The target is a ferritin-like domain-containing protein from Flavobacteriaceae.

Target sequence: METYSEKTGSKVNELLARTIDAKKGYEMAFENVKDVSLKSYFDKKVTEREMFADQLKAVIGSLGEDATETEGSMQGSAHRVWMDLKTTFSVDNNEAILEEAIRGEKKAVEDYKEVLNETYLSAQAKNIIESQLSMIQNSLATVKSLEDIN

Starting binder sequence: DEVIEALRRLLDLLREYIEEFEEMARRDPDARRFLRQIRYIFRLVERLYRLERKMVAENGNVSEEEIEEFDEIMREAREAIREFEEILEEYDQ

Folding the sequences together gives this model.
């Protein structure tokens, strides 16, 4: 039978995997867009997601658990393969990149809400995860707005 | 040549992805389906790369047959990429 710390650590590790995938996705977006303002936005998101990962690792460590999801997911890797293929063989990369960012951020919102609703968290861990969710929701709104003007 | 550089960059990326999916396939049989498709695409891109280098080396004496071969491989690559997307969509469901 899994202990509370093991169950909670597993759930936060799922968010860590999502965060690593998001960071890698934004790194690829940075490399593939030419627009200076989009590059700047994606670079800021890379930094933000690295900070999220550090915070989630600290939450996991405070439970006495190991951060095990530091390489991202198989599905995330497959999405990155697909994006590298599409951007190599396509002439309009900005729309594809922004659509992929929207897809990823929507999944992140779902995962964060699930953890918050179905996992008992310390007050500190809950505050961290709620803050990250709020920032992800803001990012989703921004990416949708950027897609509209591209 | 910009096409040669793009294809070279993609081959380097695909080699890294192949290694990554080979490791994942030891733990996750679903990764093997992606790995097979990535390897297939790698072979098509490799053929495009070799042919483009040959055509550039011919310095304007490119035959119609070479152009047709390149276009055919390109069509196959685009279809293989679409098949990759279909596999990915199945897993996203």
């Amino acid at each position: 039978m899994e202990t509370y710390s093991e169950k909670t650590g597993s759930k936060v590790n799922e968010l860590l995997a999502r965060t690593i995938d998001a960071k890698k996705g934004y790194e690829m977006a940075f490399e593939n867009v030419k627009d200076v303002s989009l590059k700047s936005y994606f670079d800021k998101k890379v930094t933000e997601r690295e900070m999220f990962a550090d915070q989630l690792k600290a939450v996991i460590g405070s439970l006495g658990e190991d951060a095990t999801e530091t390489e991202g997911s198989m599905q995330g890797s497959a999405h990155r393969v697909w994006m590298d293929l599409k951007t190599t063989f396509s002439v309009d990369n900005n729309e594809a990149i922004l659509e992929e960012a929207i897809r990823g951020e929507k999944k992140a919102v779902e995962d964060y809400k699930e953890v918050l609703n179905e996992t008992y968290l310390s007050a500190q861990a809950k505050n961290i995860i709620e803050s990250q969710l709020s920032m992800i929701q803001n990012s989703l709104a921004t990416v949708k707005s950027l897609e509209d003007i591209n | 040549d910009e096409v040669i550089e793009a294809l070279r960059r993609l081959l380097d990326l695909l080699r890294e992805y192949i290694e990554e999916f080979e490791e994942m396939a030891r733990r996750d049989p679903d990764a093997r389906r992606f790995l097979r498709q990535i390897r297939y695409i790698f072979r098509l891109v490799e053929r495009l790369y070799r042919l483009e280098r040959k055509m550039v080396a011919e310095n304007g004496n490119v035959s119609e047959e070479e152009i047709e071969e390149f276009d055919e491989i390109m069509r196959e690559a685009r279809e293989a990429i679409r098949e990759f997307e279909e596999i990915l969509e199945e897993y996203d469901q």

All structures and binding effects here are computed predictions, not experimental observations.

Problem: The binder's R9 grazes target N32, and its F84, on helix 3, lies against target A78, V81 and W82. What is the expected affinity change for the R9I/F84A variant?

Solution: A decrease. Neither new residue keeps a steady contact. Losing the large ring probably leaves a hydrophobic patch uncovered, though R9I may contribute. The starting design remains the parent, the best design so far and the basis for further edits.

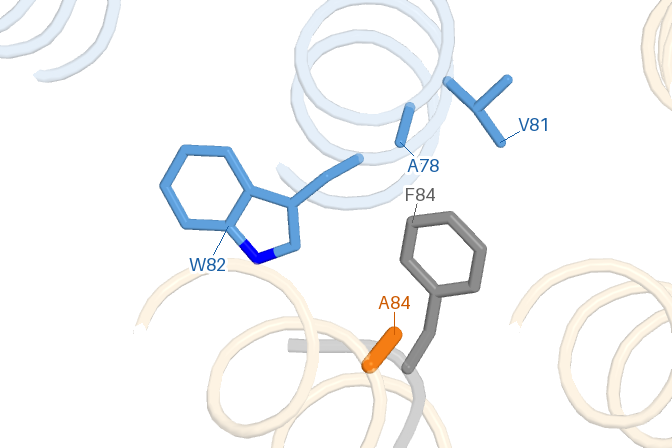
F84A beside target A78, V81 and W82, with the old side chain gray, the new one orange and target residues blue. Only one of the repeated predictions is pictured each time, with dashes for its possible hydrogen bonds; only those that persist from model to model count as bonds in the text.

Problem: L14, on binder helix 1, only brushes target L85. Does the L14I variant gain or lose predicted affinity?

Solution: It loses affinity, and the model cannot place it reliably. So faint a contact does not explain this, although isoleucine's branch near the backbone may suit the helix less well.

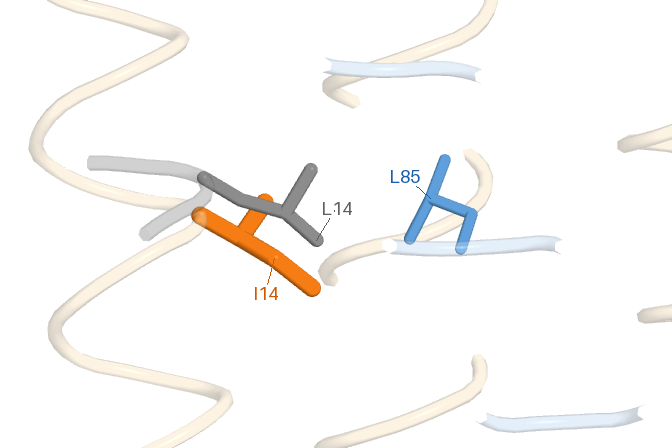
L14I beside target L85.

Problem: Binder Y17, on helix 1, touches target V81 and hydrogen-bonds to D84, while binder V45, on helix 2, skims target F89. Does Y17I with V45M weaken predicted binding?

Solution: Yes, greatly, and no dependable binding arrangement emerges. Isoleucine lacks tyrosine's reach and hydroxyl, but V45M could share the blame.

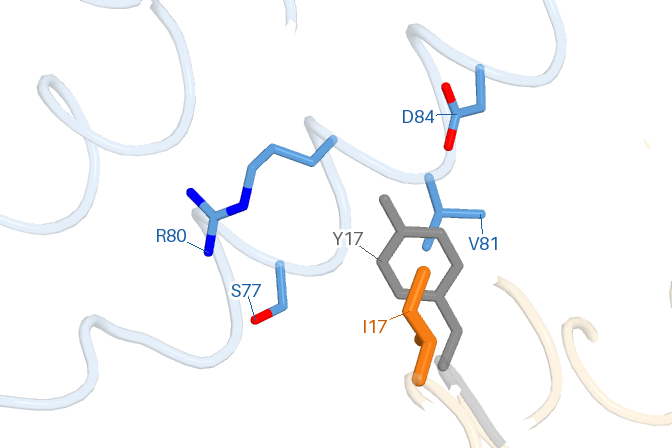
Y17I with target S77, R80, V81 and D84.

Problem: Binder M24, on helix 1, rests against target M74, and binder I41, on helix 2, against target L85. How should affinity change with M24R and I41L?

Solution: It is predicted to increase, and this variant becomes the parent. L41 keeps the L85 contact. R24 still lies along M74 and adds a hydrogen bond to the backbone of G72, in a target loop. Arginine's greasy stem and polar tip plausibly suit this edge, though the two edits cannot be credited separately.

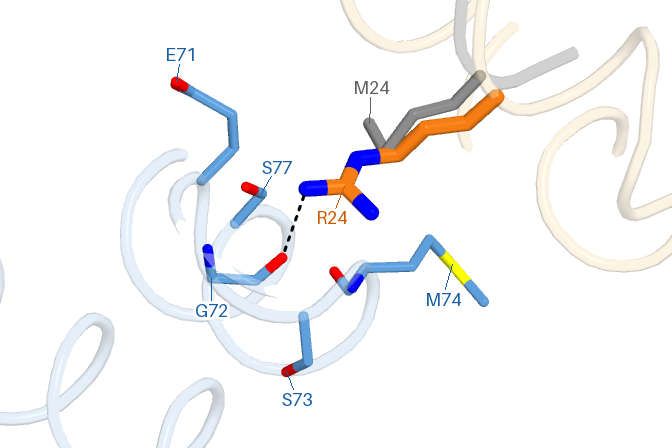
M24R near target G72, M74 and S77.

Problem: Binder R24 now engages target G72 and M74. Does the R24Y variant gain or lose predicted affinity?

Solution: Neither, so the parent stays. Tyrosine keeps the M74 contact and hydrogen-bonds to target S77 instead of G72. One polar link apparently substitutes for the other.

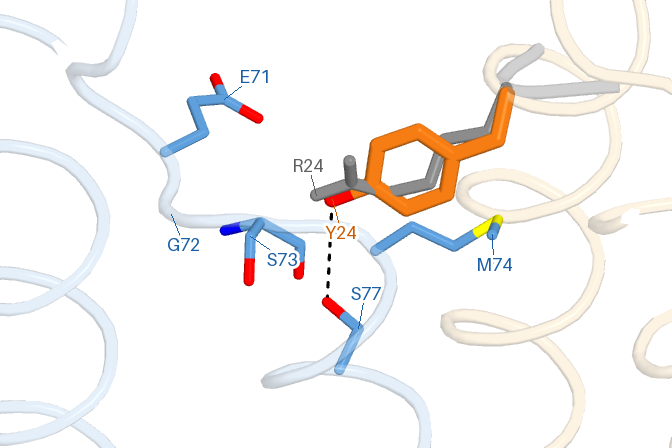
R24Y near target G72, M74 and S77.

Problem: Binder F21, on helix 1, covers target M74, S77 and A78, and binder A31, on helix 2, just reaches target M74. Does F21M with A31Y weaken modelled binding?

Solution: Yes, severely, leaving the binder's placement uncertain. Flexible methionine may be a poor replacement for the flat ring, tyrosine may crowd a space that fits alanine, or both.

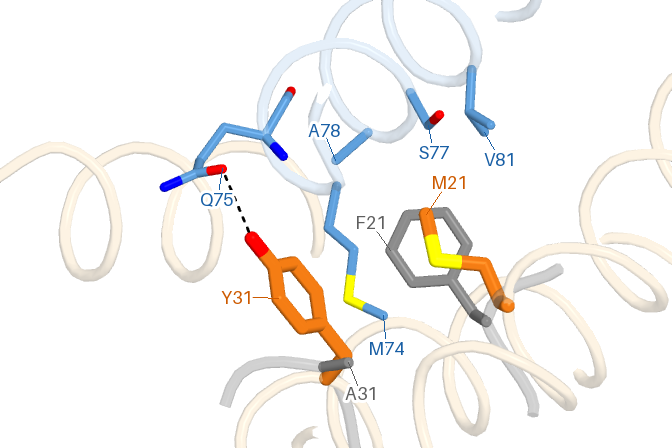
F21M and A31Y around target M74, S77 and A78.

Problem: In the parent, Y17 lies against target R80, V81 and D84, hydrogen-bonding to the last. What is the expected affinity change for Y17P?

Solution: A decrease. Proline touches only V81, and binder L10 loses its contact with target F89. Besides giving up the hydrogen bond, proline probably distorts helix 1, since its backbone nitrogen has no hydrogen to donate.

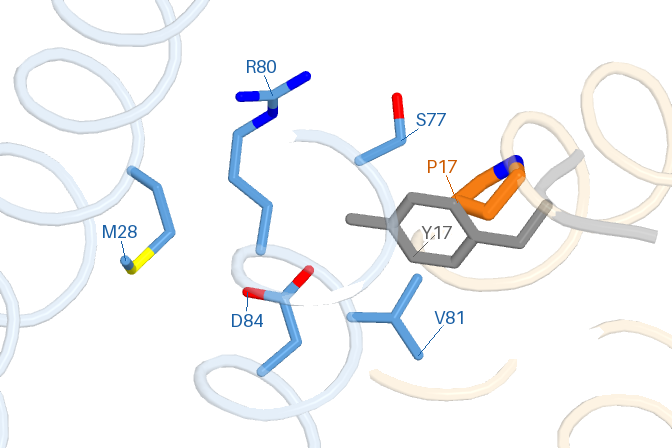
Y17P facing target R80, V81 and D84.

Problem: Binder L10, on helix 1, meets target D84, L85, T88 and F89, while binder R24 meets target G72 and M74. Does the L10A/R24M variant gain or lose predicted affinity?

Solution: It loses a great deal. A10 merely grazes T88, and M24 keeps the M74 contact without the G72 hydrogen bond. Both the lost hydrophobic bulk and the lost polar link are plausible causes.

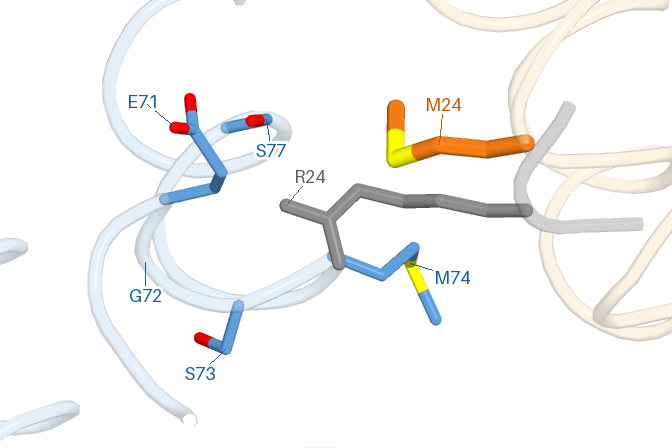
R24M near target G72, M74 and S77.

Problem: D92, at the end of binder helix 3, touches and hydrogen-bonds to target H79. Does D92Q weaken predicted binding?

Solution: Yes, it does. Glutamine keeps a hydrogen bond to H79 and also touches target Q75, so the contacts do not explain the loss. Aspartate's negative charge or shorter length may matter beside the histidine.

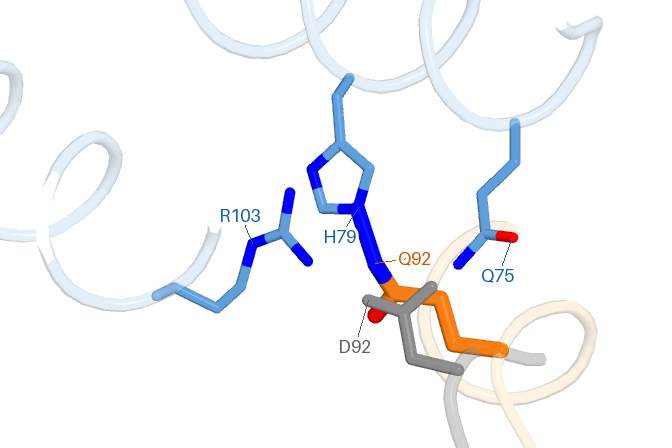
D92Q with target Q75, H79 and R103.

Problem: Binder Y17 hydrogen-bonds to target D84, and binder D92 to target H79. What affinity change is expected from Y17Q with D92L?

Solution: A large decrease, with no trustworthy model of the complex. Glutamine lacks tyrosine's broad ring, and leucine's side chain cannot hydrogen-bond, so two separate anchors may be failing together.

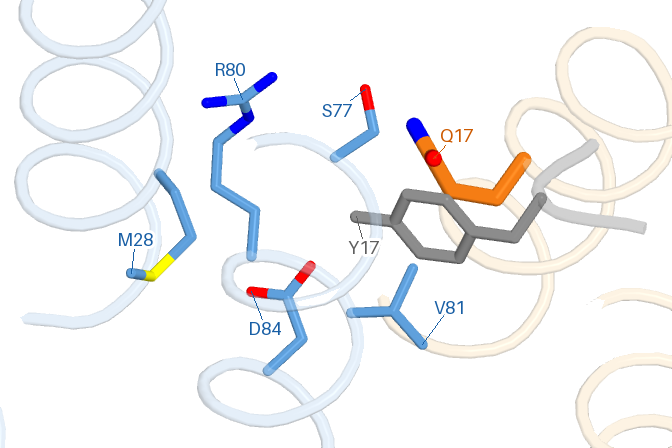
Y17Q facing target R80, V81 and D84.

Problem: Binder F84 sits against target A78, V81 and W82. Does the F84Y variant gain or lose predicted affinity?

Solution: It gains affinity and becomes the parent. The ring keeps those contacts, and the new hydroxyl hydrogen-bonds to the backbone of A78. Because this edit comes alone, that bond is the likely source of the gain.

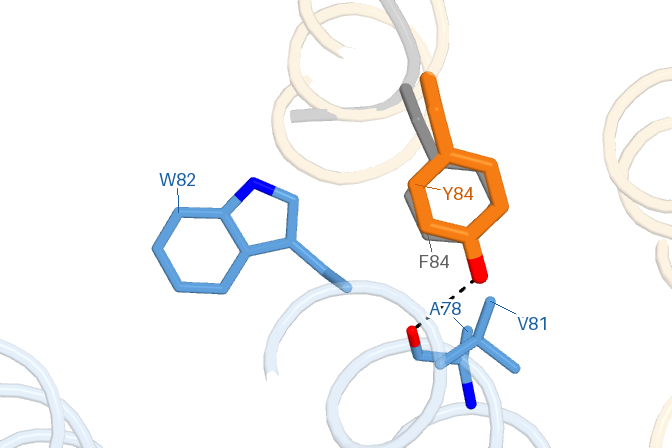
F84Y beside target A78, V81 and W82.

Problem: Binder I81, on helix 3, contacts target L85 and F89. Does I81M weaken predicted binding?

Solution: No, binding looks unaffected, and the parent stays. Methionine keeps both contacts and also reaches target W82. Its greater flexibility may offset the added contact.

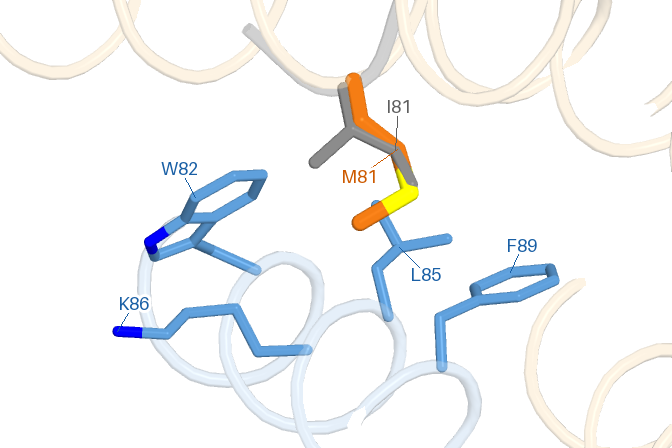
I81M among target W82, L85 and F89.

Problem: Binder F34, on helix 2, touches target M74 and A78, and binder Y91, on helix 3, touches target M74 and Q75. What is the expected affinity change for F34K with Y91E?

Solution: A steep decrease, and the variant cannot be positioned reliably. Two rings around target M74 become charged side chains, which probably prefer water to this nonpolar surface. Their separate effects are unknown.

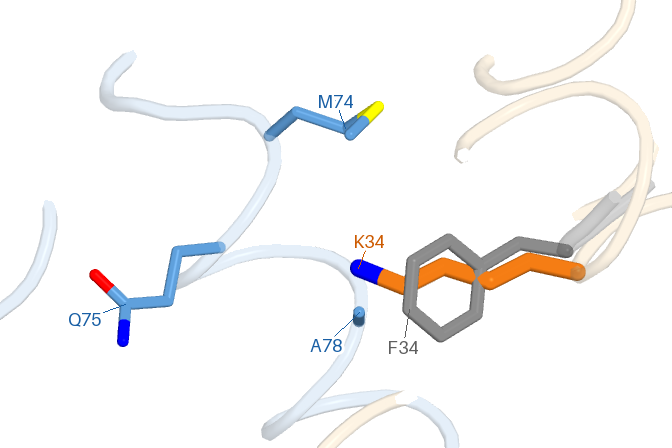
F34K near target M74, Q75 and A78, with the variant overlaid on the parent's pose.

Problem: Neither L51, on binder helix 2, nor A77, on binder helix 3, holds a lasting contact with the target. Does the L51V/A77L variant gain or lose predicted affinity?

Solution: It gains affinity, and both edits pass into the parent. V51 makes no steady contact, but L77 reaches target F89. Binder L7 also meets that ring, while binder L48 lets go. A snugger enclosure of F89 is a reasonable inference, though L51V could help indirectly.

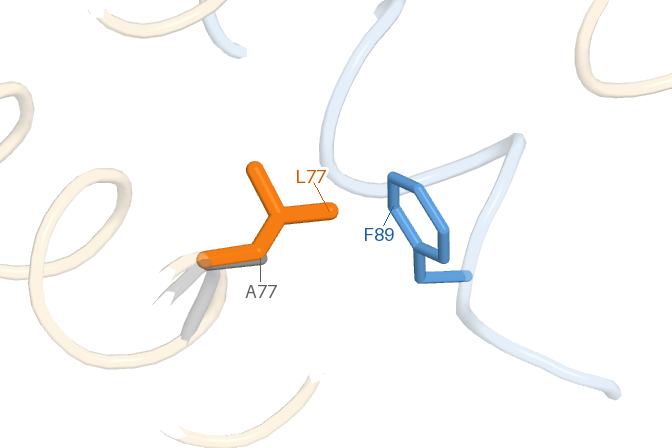
A77L beside target F89.

Problem: Binder Y17 spans target R80, V81 and D84, and binder Y84 hydrogen-bonds to the backbone of target A78. Does Y17K with Y84F weaken predicted binding?

Solution: Yes, sharply. K17 touches V81 but loses the D84 bond and brings a positive charge near R80, which probably repels it. F84 keeps the ring contacts but surrenders the hydroxyl that helped earlier. Both edits likely contribute.

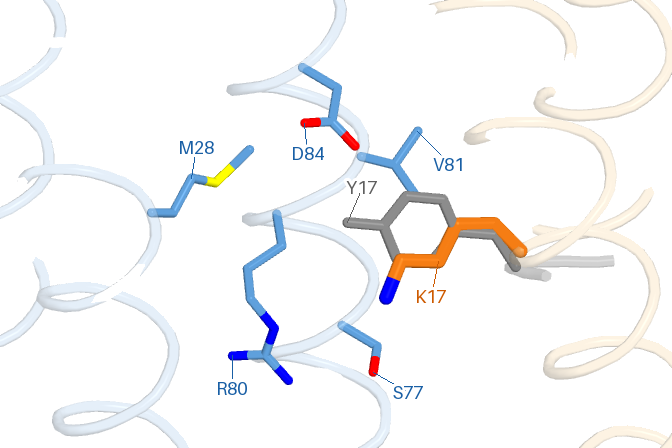
Y17K facing target R80, V81 and D84.

Problem: In the parent, R24 touches target M74 and hydrogen-bonds to G72 and S77, while binder L77 meets target F89. What is the expected affinity change for R24M with L77I?

Solution: A large decrease, so the parent stays. I77 still touches F89 and M24 still touches M74, but both hydrogen bonds vanish. Their loss is a plausible cause, although R24M never appears alone and isoleucine may fit less well.

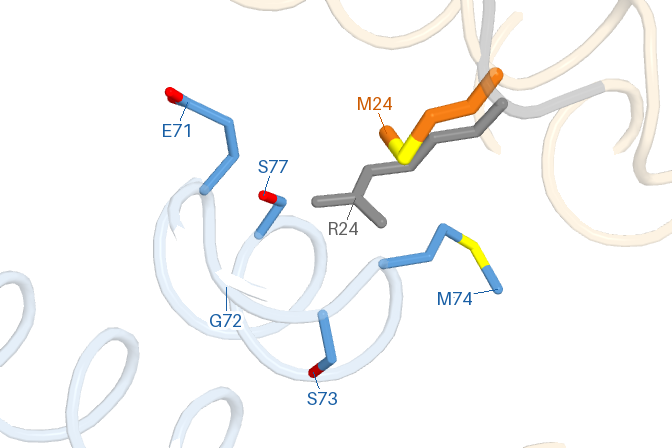
R24M near target G72, M74 and S77.

The best design carries M24R, I41L, L51V, A77L and F84Y. It is predicted to bind far better than the start, and its interface is modelled with confidence.

Final binder sequence: DEVIEALRRLLDLLREYIEEFEERARRDPDARRFLRQIRYLFRLVERLYRVERKMVAENGNVSEEEIEEFDEIMRELREAIREYEEILEEYDQ

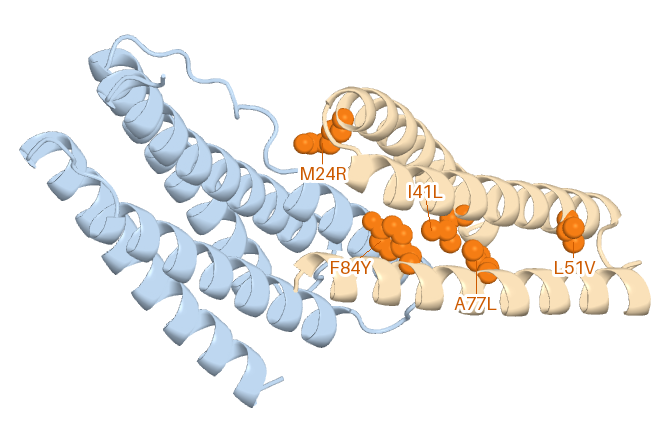
The final complex, with the target pale blue, the binder pale orange and the side chains that differ from the start as orange spheres.

The predictions favor a binder that covers the target's hydrophobic stripe from M74 to F89. Around target L85 and F89, they favor nonpolar side chains: binder L10, L41 and L77, with isoleucine or methionine at 81. Around target M74 and A78, they favor keeping the rings of binder F21, F34 and Y91, although these are tested only in paired edits.

They also favor side chains that combine close contact with a hydrogen bond. Binder Y17 reaches target D84, binder Y84 the backbone of target A78, and binder D92 target H79. At binder position 24, arginine or tyrosine can lie along target M74 while bonding to G72 or S77.

The predictions argue against shrinking binder L10 or the ring at 84, adding charges around target M74 in place of rings, and putting lysine or proline at binder position 17. Even the mild-looking L14I and D92Q lower predicted affinity, and an extra contact alone does not promise a gain.